The binder in this study covers a mostly helical surface of a hemerythrin-like metal-binding domain protein from an unclassified Variovorax. This surface mixes nonpolar side chains with glutamates and histidines, and has a proline-containing loop at one edge.

Target sequence: MSDPIVLGYREMDVVHAEFDELLASAVSSDDDELAQKLDCLVEHLKLHFAMEEEWMLEGDFPPRECHAAEHAAVLQSAAEVQPMVARGNLHVGRSFIRALANWFPPHATHLDSALAAWMCKRQSGGKPLVFHRRIASID

The starting design is an 82-residue minibinder that meets this surface mainly through its third and fourth helices.

Starting sequence: LAERFAGLSPEEKEELYVQLGGSGQVFNALLLNFAVEALKEKLGRKPTINEHSEIRRAVFEEMKDVSEFRRIYEALLKKFSQ

Here is the predicted structure of the unmutated complex.
């Protein structure tokens, strides 16, 4: 059982817990279950990523572009894999699930934690402290 | 953006860190954003998910301090241009 990654932003921690459950279910699935478990996992990812991207826009999160780019790359791979699994290529589906399991911990630890820290700062009653005057002087 | 960031003095980079609330995670995520956007522009294509993982690892796990950012970025650009 992998250690849960808890980032301290409740809404994100809840959706991450659901991801962990669906990932474990897909990893342990039988061959006849794989396509359904993969589809459930991918549907979760679509909603999970959309929720985080909405937070990034609402919070004016400065590093939102690279975060969303990782999400988009995962969903593009999923979109390529799902029809292959539906046609019986279970090996590609197993490989995708393994790659997803390897991708998520560093993505969450590094990128989701930054978003969680940003969103938690917003909840403490202030706007995030980005002094645009100094950033603009870089130009 | 990464080129402009690389041209900042140590003092200016520290001021940006303070402006981001002193969060190392947010600061490193911003560095990653600069690197990814600059690589995408220079390469003329989106990085693959494996390339994204390499860029993220370089920024969050391999870069010892911000002074290495330019060197790391240029090494990634060279590697991904092949």
């Amino acid at each position: 059982m992998s250690d849960p990654i808890v980032l301290g932003y409740r809404e994100m921690d809840v959706v991450h817990a659901e991801f962990d459950e669906l990932l474990a279910s897909a990893v342990s699935s039988d061959d006849d279950e794989l396509a359904q478990k993969l589809d459930c996992l991918v549907e979760h990812l679509k909603l999970h990523f959309a929720m985080e991207e909405e937070w990034m826009l609402e919070g004016d999160f400065p590093p939102r572009e690279c975060h969303a780019a990782e999400h988009a790359a995962v969903l593009q791979s999923a979109a390529e894999v799902q029809p292959m699994v539906a046609r019986g290529n279970l090996h590609v589906g197993r490989s995708f699930i393994r790659a997803l399991a390897n991708w998520f911990p560093p993505h969450a630890t590094h990128l989701d934690s930054a978003l969680a820290a940003w969103m938690c700062k917003r909840q403490s009653g202030g706007k995030p402290l980005v002094f645009h005057r100094r950033i603009a002087s870089i130009d | 953006l990464a080129e402009r960031f690389a041209g900042l003095s140590p003092e200016e980079k520290e001021e940006l860190y303070v402006q981001l609330g002193g969060s190392g995670q947010v600061f490193n995520a911003l560095l990653l954003n600069f690197a990814v956007e600059a690589l995408k522009e220079k390469l003329g294509r989106k990085p693959t998910i494996n390339e994204h993982s390499e860029i993220r690892r370089a920024v969050f796990e391999e870069m010892k301090d911000v002074s290495e950012f330019r060197r790391i970025y240029e090494a990634l650009l060279k590697k991904f241009s092949q």

All structures and binding outcomes here are computational estimates, and none has been measured. Each variant makes one or more replacements in the best design so far, called the incumbent, and is compared with it.

## Variant 1: N33Q

Q: Binder Asn33, in helix 3, touches target Pro63 and Cys66 and hydrogen-bonds to the Glu65 side chain and the backbone of Glu65 and Cys66. Is predicted binding lost with N33Q?

A: Yes, predicted binding declines. Gln33 keeps the backbone bonds and adds one to Pro62, but loses the bond to the Glu65 side chain. The binder shifts, rearranging the contacts of its His52, while its Val36 leaves target Cys66 and its Ile49 leaves Val74. The longer amide probably fits only by displacing the binder. Asn33 stays.

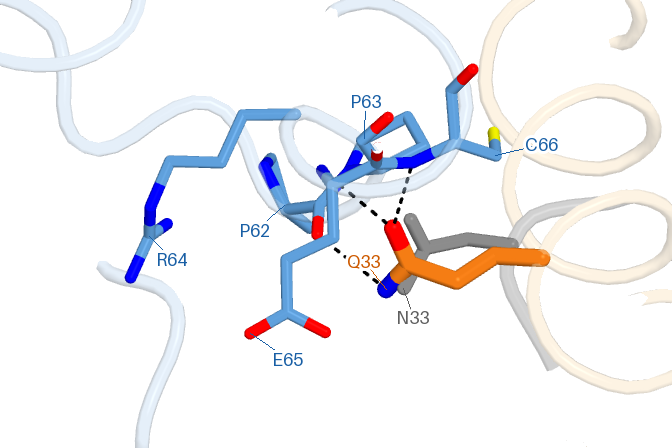
N33Q beside target Pro62, Pro63, Glu65 and Cys66, with the old side chain gray, the new one orange and target residues blue. The close-ups each come from a single predicted structure, whose polar contacts are dashed; the discussion ignores those that don't recur across predictions.

## Variant 2: I49M

Q: Binder Ile49, in helix 4, rests against target Ala73, Val74 and Trp103. Is there any binding benefit from I49M?

A: Yes, a predicted benefit. With a shift in pose, Met49 keeps those partners and also reaches Ala99 and Leu100. A long, flexible side chain seems to fill this hydrophobic patch better than branched isoleucine. I49M joins the incumbent.

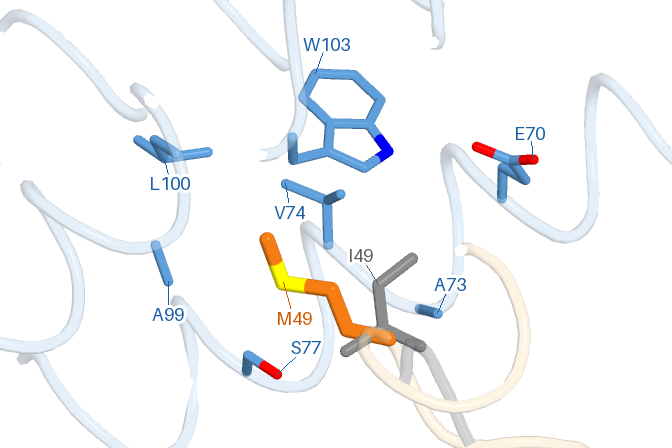
I49M among target Ala73, Val74, Ala99, Leu100 and Trp103.

## Variant 3: H52I+F60R

Q: In helix 4, binder His52 contacts target Ala69 and Glu70, and binder Phe60 lies against His110 and Leu111. Will H52I+F60R let the binder engage the target more strongly?

A: No, far less strongly in the prediction, which finds no reliable placement for the binder. Losing a polar partner for Glu70 could hurt, as could putting a charge against Leu111, but the effects cannot be separated. Neither replacement is kept.

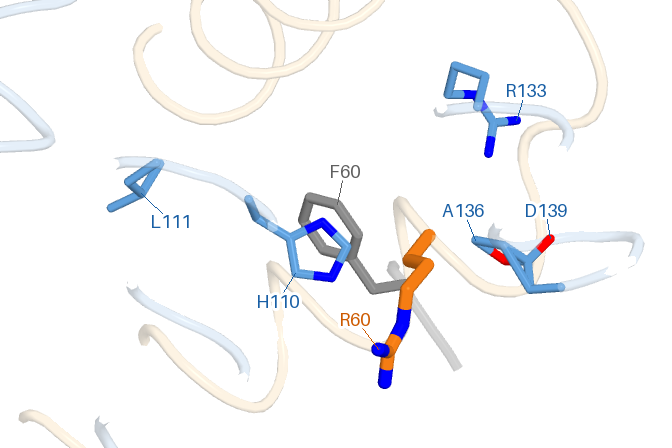
F60R with target residues including His110 and Leu111.

## Variant 4: R56Q

Q: Binder Arg56, in helix 4, forms a salt bridge with target Glu70 and lies along Pro106, His107, His110 and Leu111. What is the verdict on R56Q: tighter, looser or the same binding?

A: Much looser, as modelled. Gln56 hydrogen-bonds to Glu70 but otherwise touches only Pro106, and binder Glu61 loses its bond to His110. Shorter and neutral, glutamine apparently supplies neither the charge pairing nor the reach of arginine. Arg56 stays.

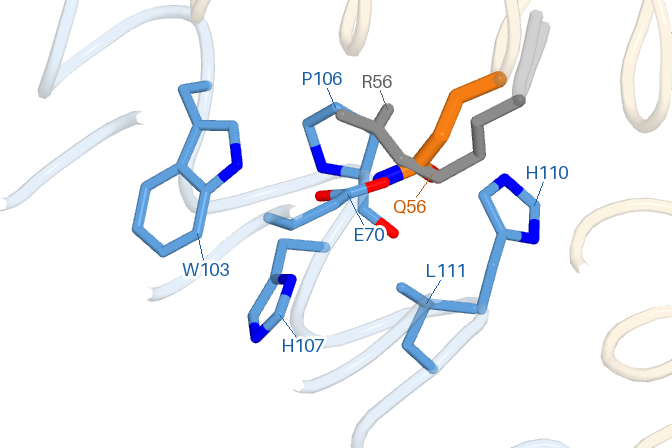
R56Q near target Glu70, Pro106, His107, His110 and Leu111.

## Variant 5: S23N

Q: Binder Ser23, in the loop before helix 3, only grazes target Ala117. Would you expect S23N to destabilise the complex?

A: No, predicted stability stays about the same. Asn23 is just as marginal a neighbour of Ala117, so this exchange of small polar residues probably has little to act on. The incumbent stands.

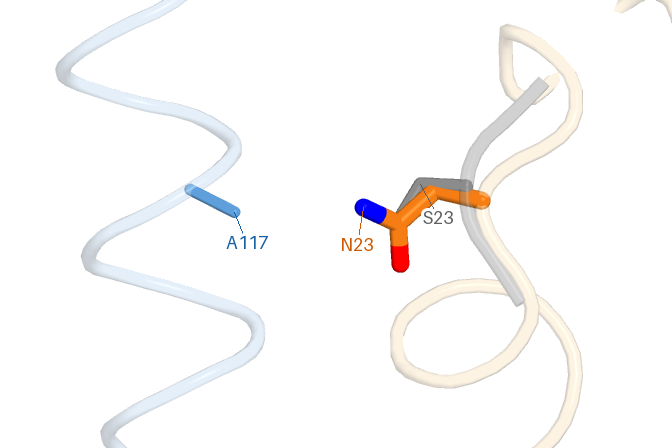
S23N next to target Ala117.

## Variant 6: R4E

Q: Binder Arg4, in helix 1, makes only glancing contact with Ser137 in the target's C-terminal tail. Is predicted binding lost with R4E?

A: No, it is predicted to be preserved. Glu4 leans against target Ile138. Tolerance of a charge reversal suggests that this position contributes little. R4E is not carried forward.

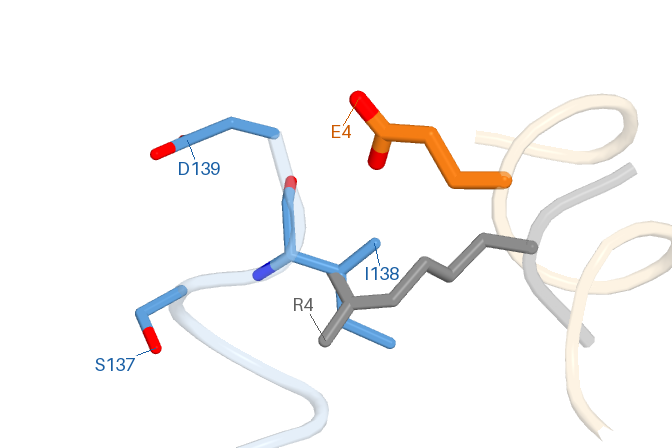
R4E by target Ser137, Ile138 and Asp139.

## Variant 7: L30Y+L32N

Q: In helix 3, binder Leu30 touches target Pro62 and Phe131, and binder Leu32 touches Cys66 and Leu111. Does L30Y+L32N bring any binding benefit?

A: No real benefit or harm is predicted. Tyr30 keeps Pro62 and trades Phe131 for Ile135, while Asn32 keeps Cys66 but loses Leu111. Both positions may be tolerant, although opposing effects could be cancelling. The incumbent is unchanged.

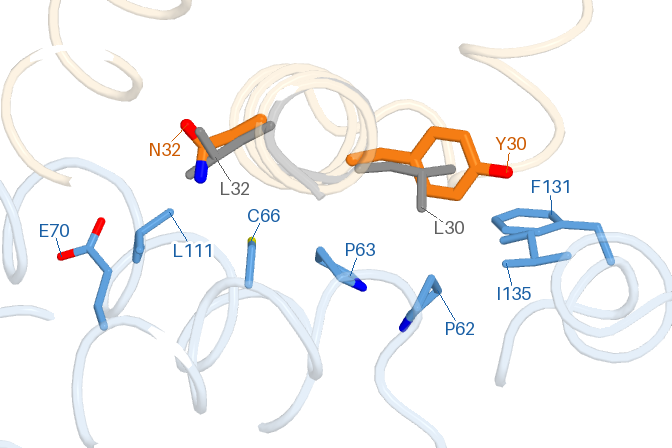
L30Y+L32N with target Pro62, Cys66, Leu111, Phe131 and Ile135.

## Variant 8: E61P

Q: Binder Glu61, in helix 4, hydrogen-bonds to target His110. Will E61P let the binder engage the target more strongly?

A: No, computed binding is far weaker. Pro61 has no stable contact with the target, and binder Arg56 loses touch with His107. Proline removes the bonding side chain and, lacking a backbone NH, tends to disrupt helices. Either effect could be responsible. Glu61 stays.

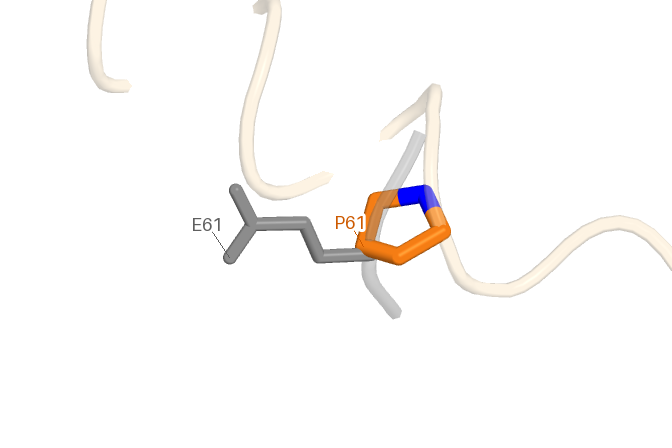
E61P, with the old binder laid onto the new pose and no target residue close enough to draw.

## Variant 9: E37D

Q: Binder Glu37, in helix 3, sits close to target Glu65, which is also negative. Is binding with E37D tighter, looser or the same?

A: About the same, by prediction. Aspartate is shorter but still places a negative charge near Glu65, so any repulsion presumably persists. E37D is set aside.

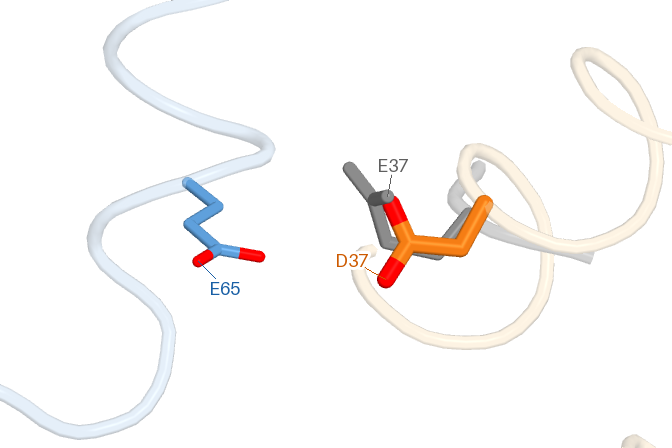
E37D facing target Glu65.

## Variant 10: L20Y

Q: Binder Leu20, in helix 2, lies against target Pro62 and Phe131. Would you expect L20Y to destabilise the complex?

A: No, the modelled complex is about as stable. Tyr20 keeps Pro62 and loses Phe131, while binder Leu16 picks up Ile135. This edge seems to have room for a ring without rewarding it. Leu20 stays.

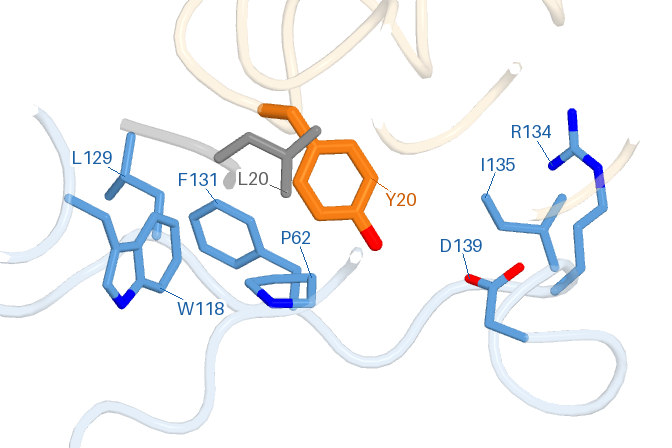
L20Y near target Pro62, Trp118, Phe131 and Ile135.

## Variant 11: L20F+L32Y

Q: Binder Leu20 contacts target Pro62 and Phe131, and binder Leu32 contacts Cys66 and Leu111. Is predicted binding lost with L20F+L32Y?

A: Yes, it is predicted to decline. Phe20 touches Pro62 and Trp118, Tyr32 keeps the leucine's partners and adds a hydrogen bond to Glu70, and the pose moves. Since position 20 has already tolerated a ring, bulk at 32 is the likelier cause, though it is not tested alone. Both leucines stay.

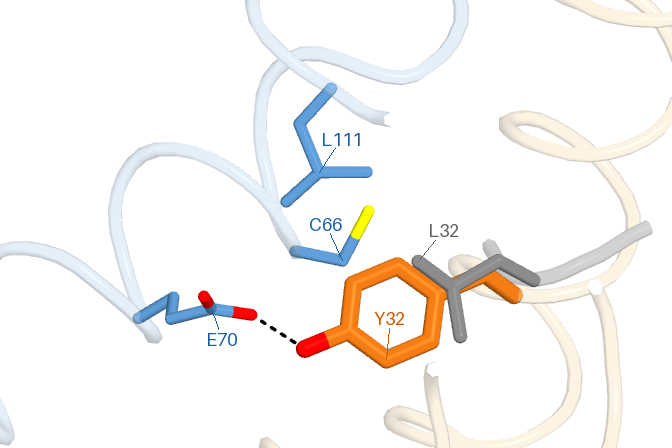
L32Y among target Cys66, Glu70 and Leu111.

## Variant 12: V36I

Q: Binder Val36, in helix 3, rests on target Cys66. Is there any binding benefit from V36I?

A: None, it is a predicted liability. Ile36 touches the same cysteine and finds no new partner, and the binder moves. The contacts do not explain the decline, though the fit may be too close for an extra carbon. Val36 stays.

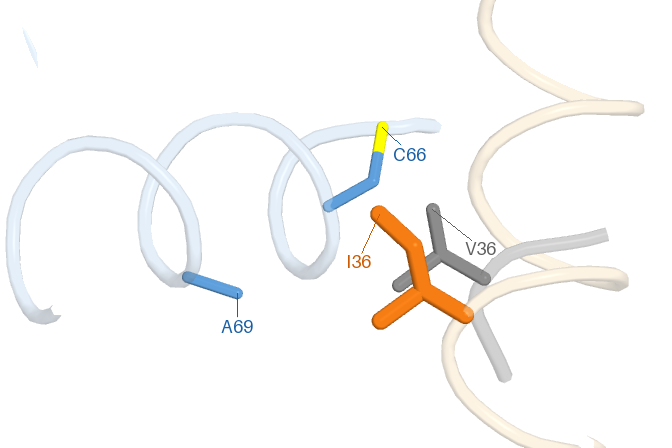
V36I beside target Cys66 and Ala69.

## Variant 13: R56F

Q: Binder Arg56 pairs with target Glu70 and runs past Pro106, His107, His110 and Leu111. Will R56F let the binder engage the target more strongly?

A: No, predicted binding is much weaker, and the binder cannot be placed with confidence. A rigid, nonpolar ring offers Glu70 no partner. As with glutamine, the loss of a long, positive side chain is the likely cause. The incumbent stands.

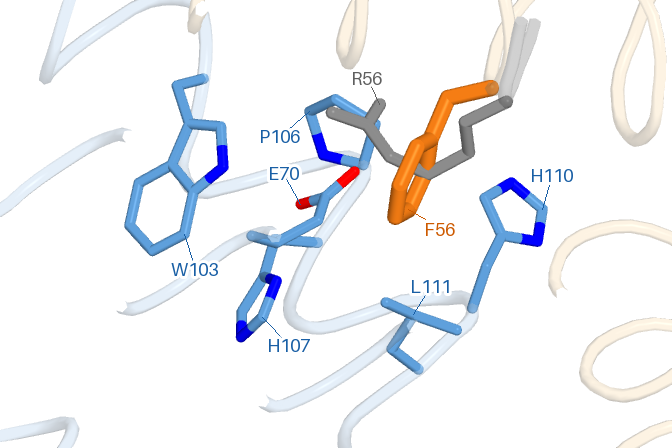
R56F with target Glu70, Trp103, Pro106, His107, His110 and Leu111.

## Variant 14: Q25D

Q: Binder Gln25, early in helix 3, touches target Ala114. What is the verdict on Q25D: tighter, looser or the same binding?

A: Much the same, as computed. Asp25 keeps Ala114 and hydrogen-bonds to Ser113, and binder Leu8 meets Ile138. A bond at the rim may gain little because water competes for it. Q25D is not kept.

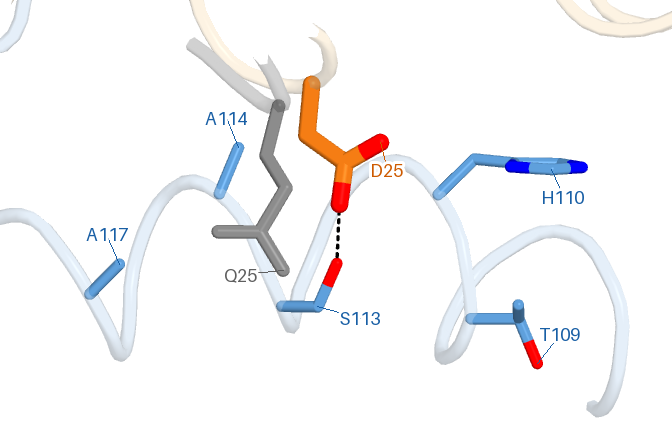
Q25D near target Ser113 and Ala114.

## Variant 15: E37N+R56Y

Q: Binder Glu37 lies near the like charge of target Glu65, and binder Arg56 makes the salt bridge to Glu70. Would you expect E37N+R56Y to destabilise the complex?

A: Yes, severe destabilisation is predicted, with no trustworthy bound arrangement. The earlier results at position 56 make loss of arginine the main suspect, and the effect of Asn37 cannot be read from this pair. Neither replacement is adopted.

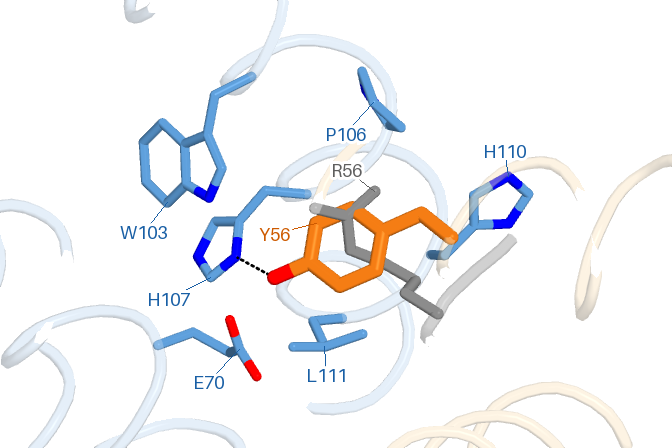
R56Y with target Glu70, Pro106, His107, His110 and Leu111.

## Variant 16: Q25M+L30F

Q: Binder Gln25 touches target Ala114, and binder Leu30 touches Pro62 and Phe131. Is predicted binding lost with Q25M+L30F?

A: No, in the model it is preserved. Met25 lies against Ser113 and Ala114, and Phe30 keeps only Pro62. Binder Leu8 and Phe34 reach target Ile138, and binder Glu15 forms a salt bridge with Arg134. Contacts with this tail again bring no clear gain, perhaps because it is mobile. The incumbent stands.

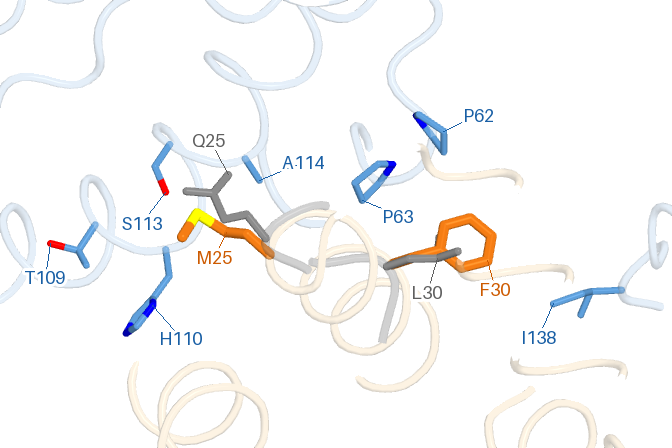
Q25M+L30F with target Pro62, Ser113, Ala114 and Ile138.

## Variant 17: E37L+P47F

Q: Binder Glu37 neighbours target Glu65, and binder Pro47, in the loop before helix 4, just brushes Ala73. Is there any binding benefit from E37L+P47F?

A: Yes, binding is predicted to improve. Leu37 lies against Glu65 without a competing charge, while Phe47 still hardly reaches Ala73. Relief of repulsion is plausible and fits the unchanged result with aspartate, but neither replacement is tested alone. Both join I49M in the incumbent.

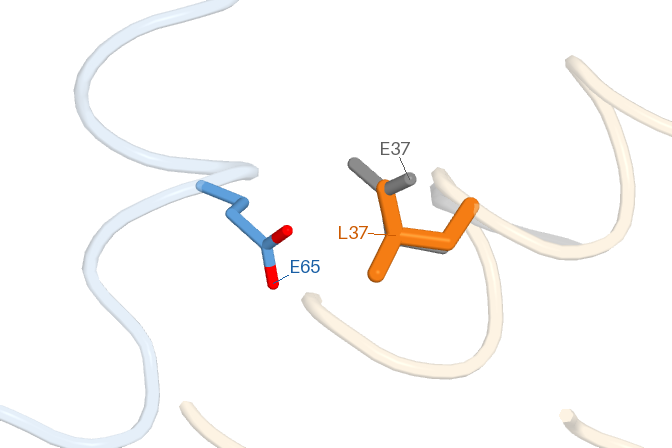
E37L against target Glu65.

## Variant 18: L32N

Q: Binder Leu32 sits between target Cys66 and Leu111. Will L32N let the binder engage the target more strongly?

A: No, about as strongly in the prediction. Asn32 keeps Cys66 and gives up Leu111, as in variant 7. That contact appears dispensable, perhaps because binder Arg56 and Phe60 also cover Leu111. Leu32 stays.

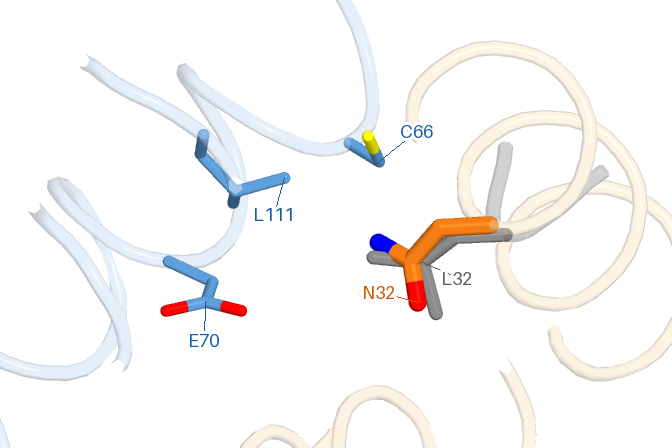
L32N near target Cys66, Glu70 and Leu111.

## What this target wants

The best design overall is variant 17, carrying E37L+P47F+I49M. Its interface is modelled with confidence, and it is predicted to bind better than the starting design.

Final sequence: LAERFAGLSPEEKEELYVQLGGSGQVFNALLLNFAVLALKEKLGRKFTMNEHSEIRRAVFEEMKDVSEFRRIYEALLKKFSQ

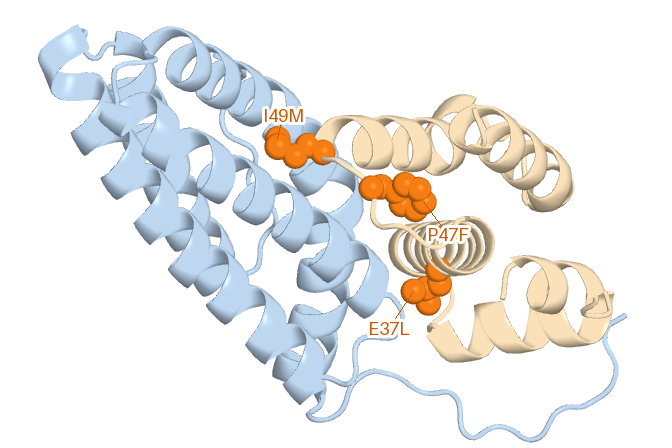
The final complex, with the target pale blue, the binder pale orange and the side chains that differ from the start as orange spheres.

On binder helix 4, the predictions favor arginine at 56, pairing with target Glu70 and lying along Pro106, His110 and Leu111. They favor a long, flexible hydrophobic residue at 49, against Ala73, Val74, Ala99 and Trp103. Glu61, bonded to His110, is preferred to proline. His52 and Phe60 are worth keeping, although they are tested only together.

On helix 3, the predictions favor a close fit around target Cys66, with asparagine at 33 bonding to the backbone and valine at 36. Leucine at 37, opposite Glu65, is favored in combination with Phe47. Binder positions 4, 20, 23, 25 and 30 tolerate some change without predicted gain, and 32 accepts a smaller polar residue.

The predictions argue against replacing Arg56, putting proline at 61 or lengthening the side chains at 33 and 36. More tentatively, they disfavor a bulky ring at 32 and a negative charge beside target Glu65.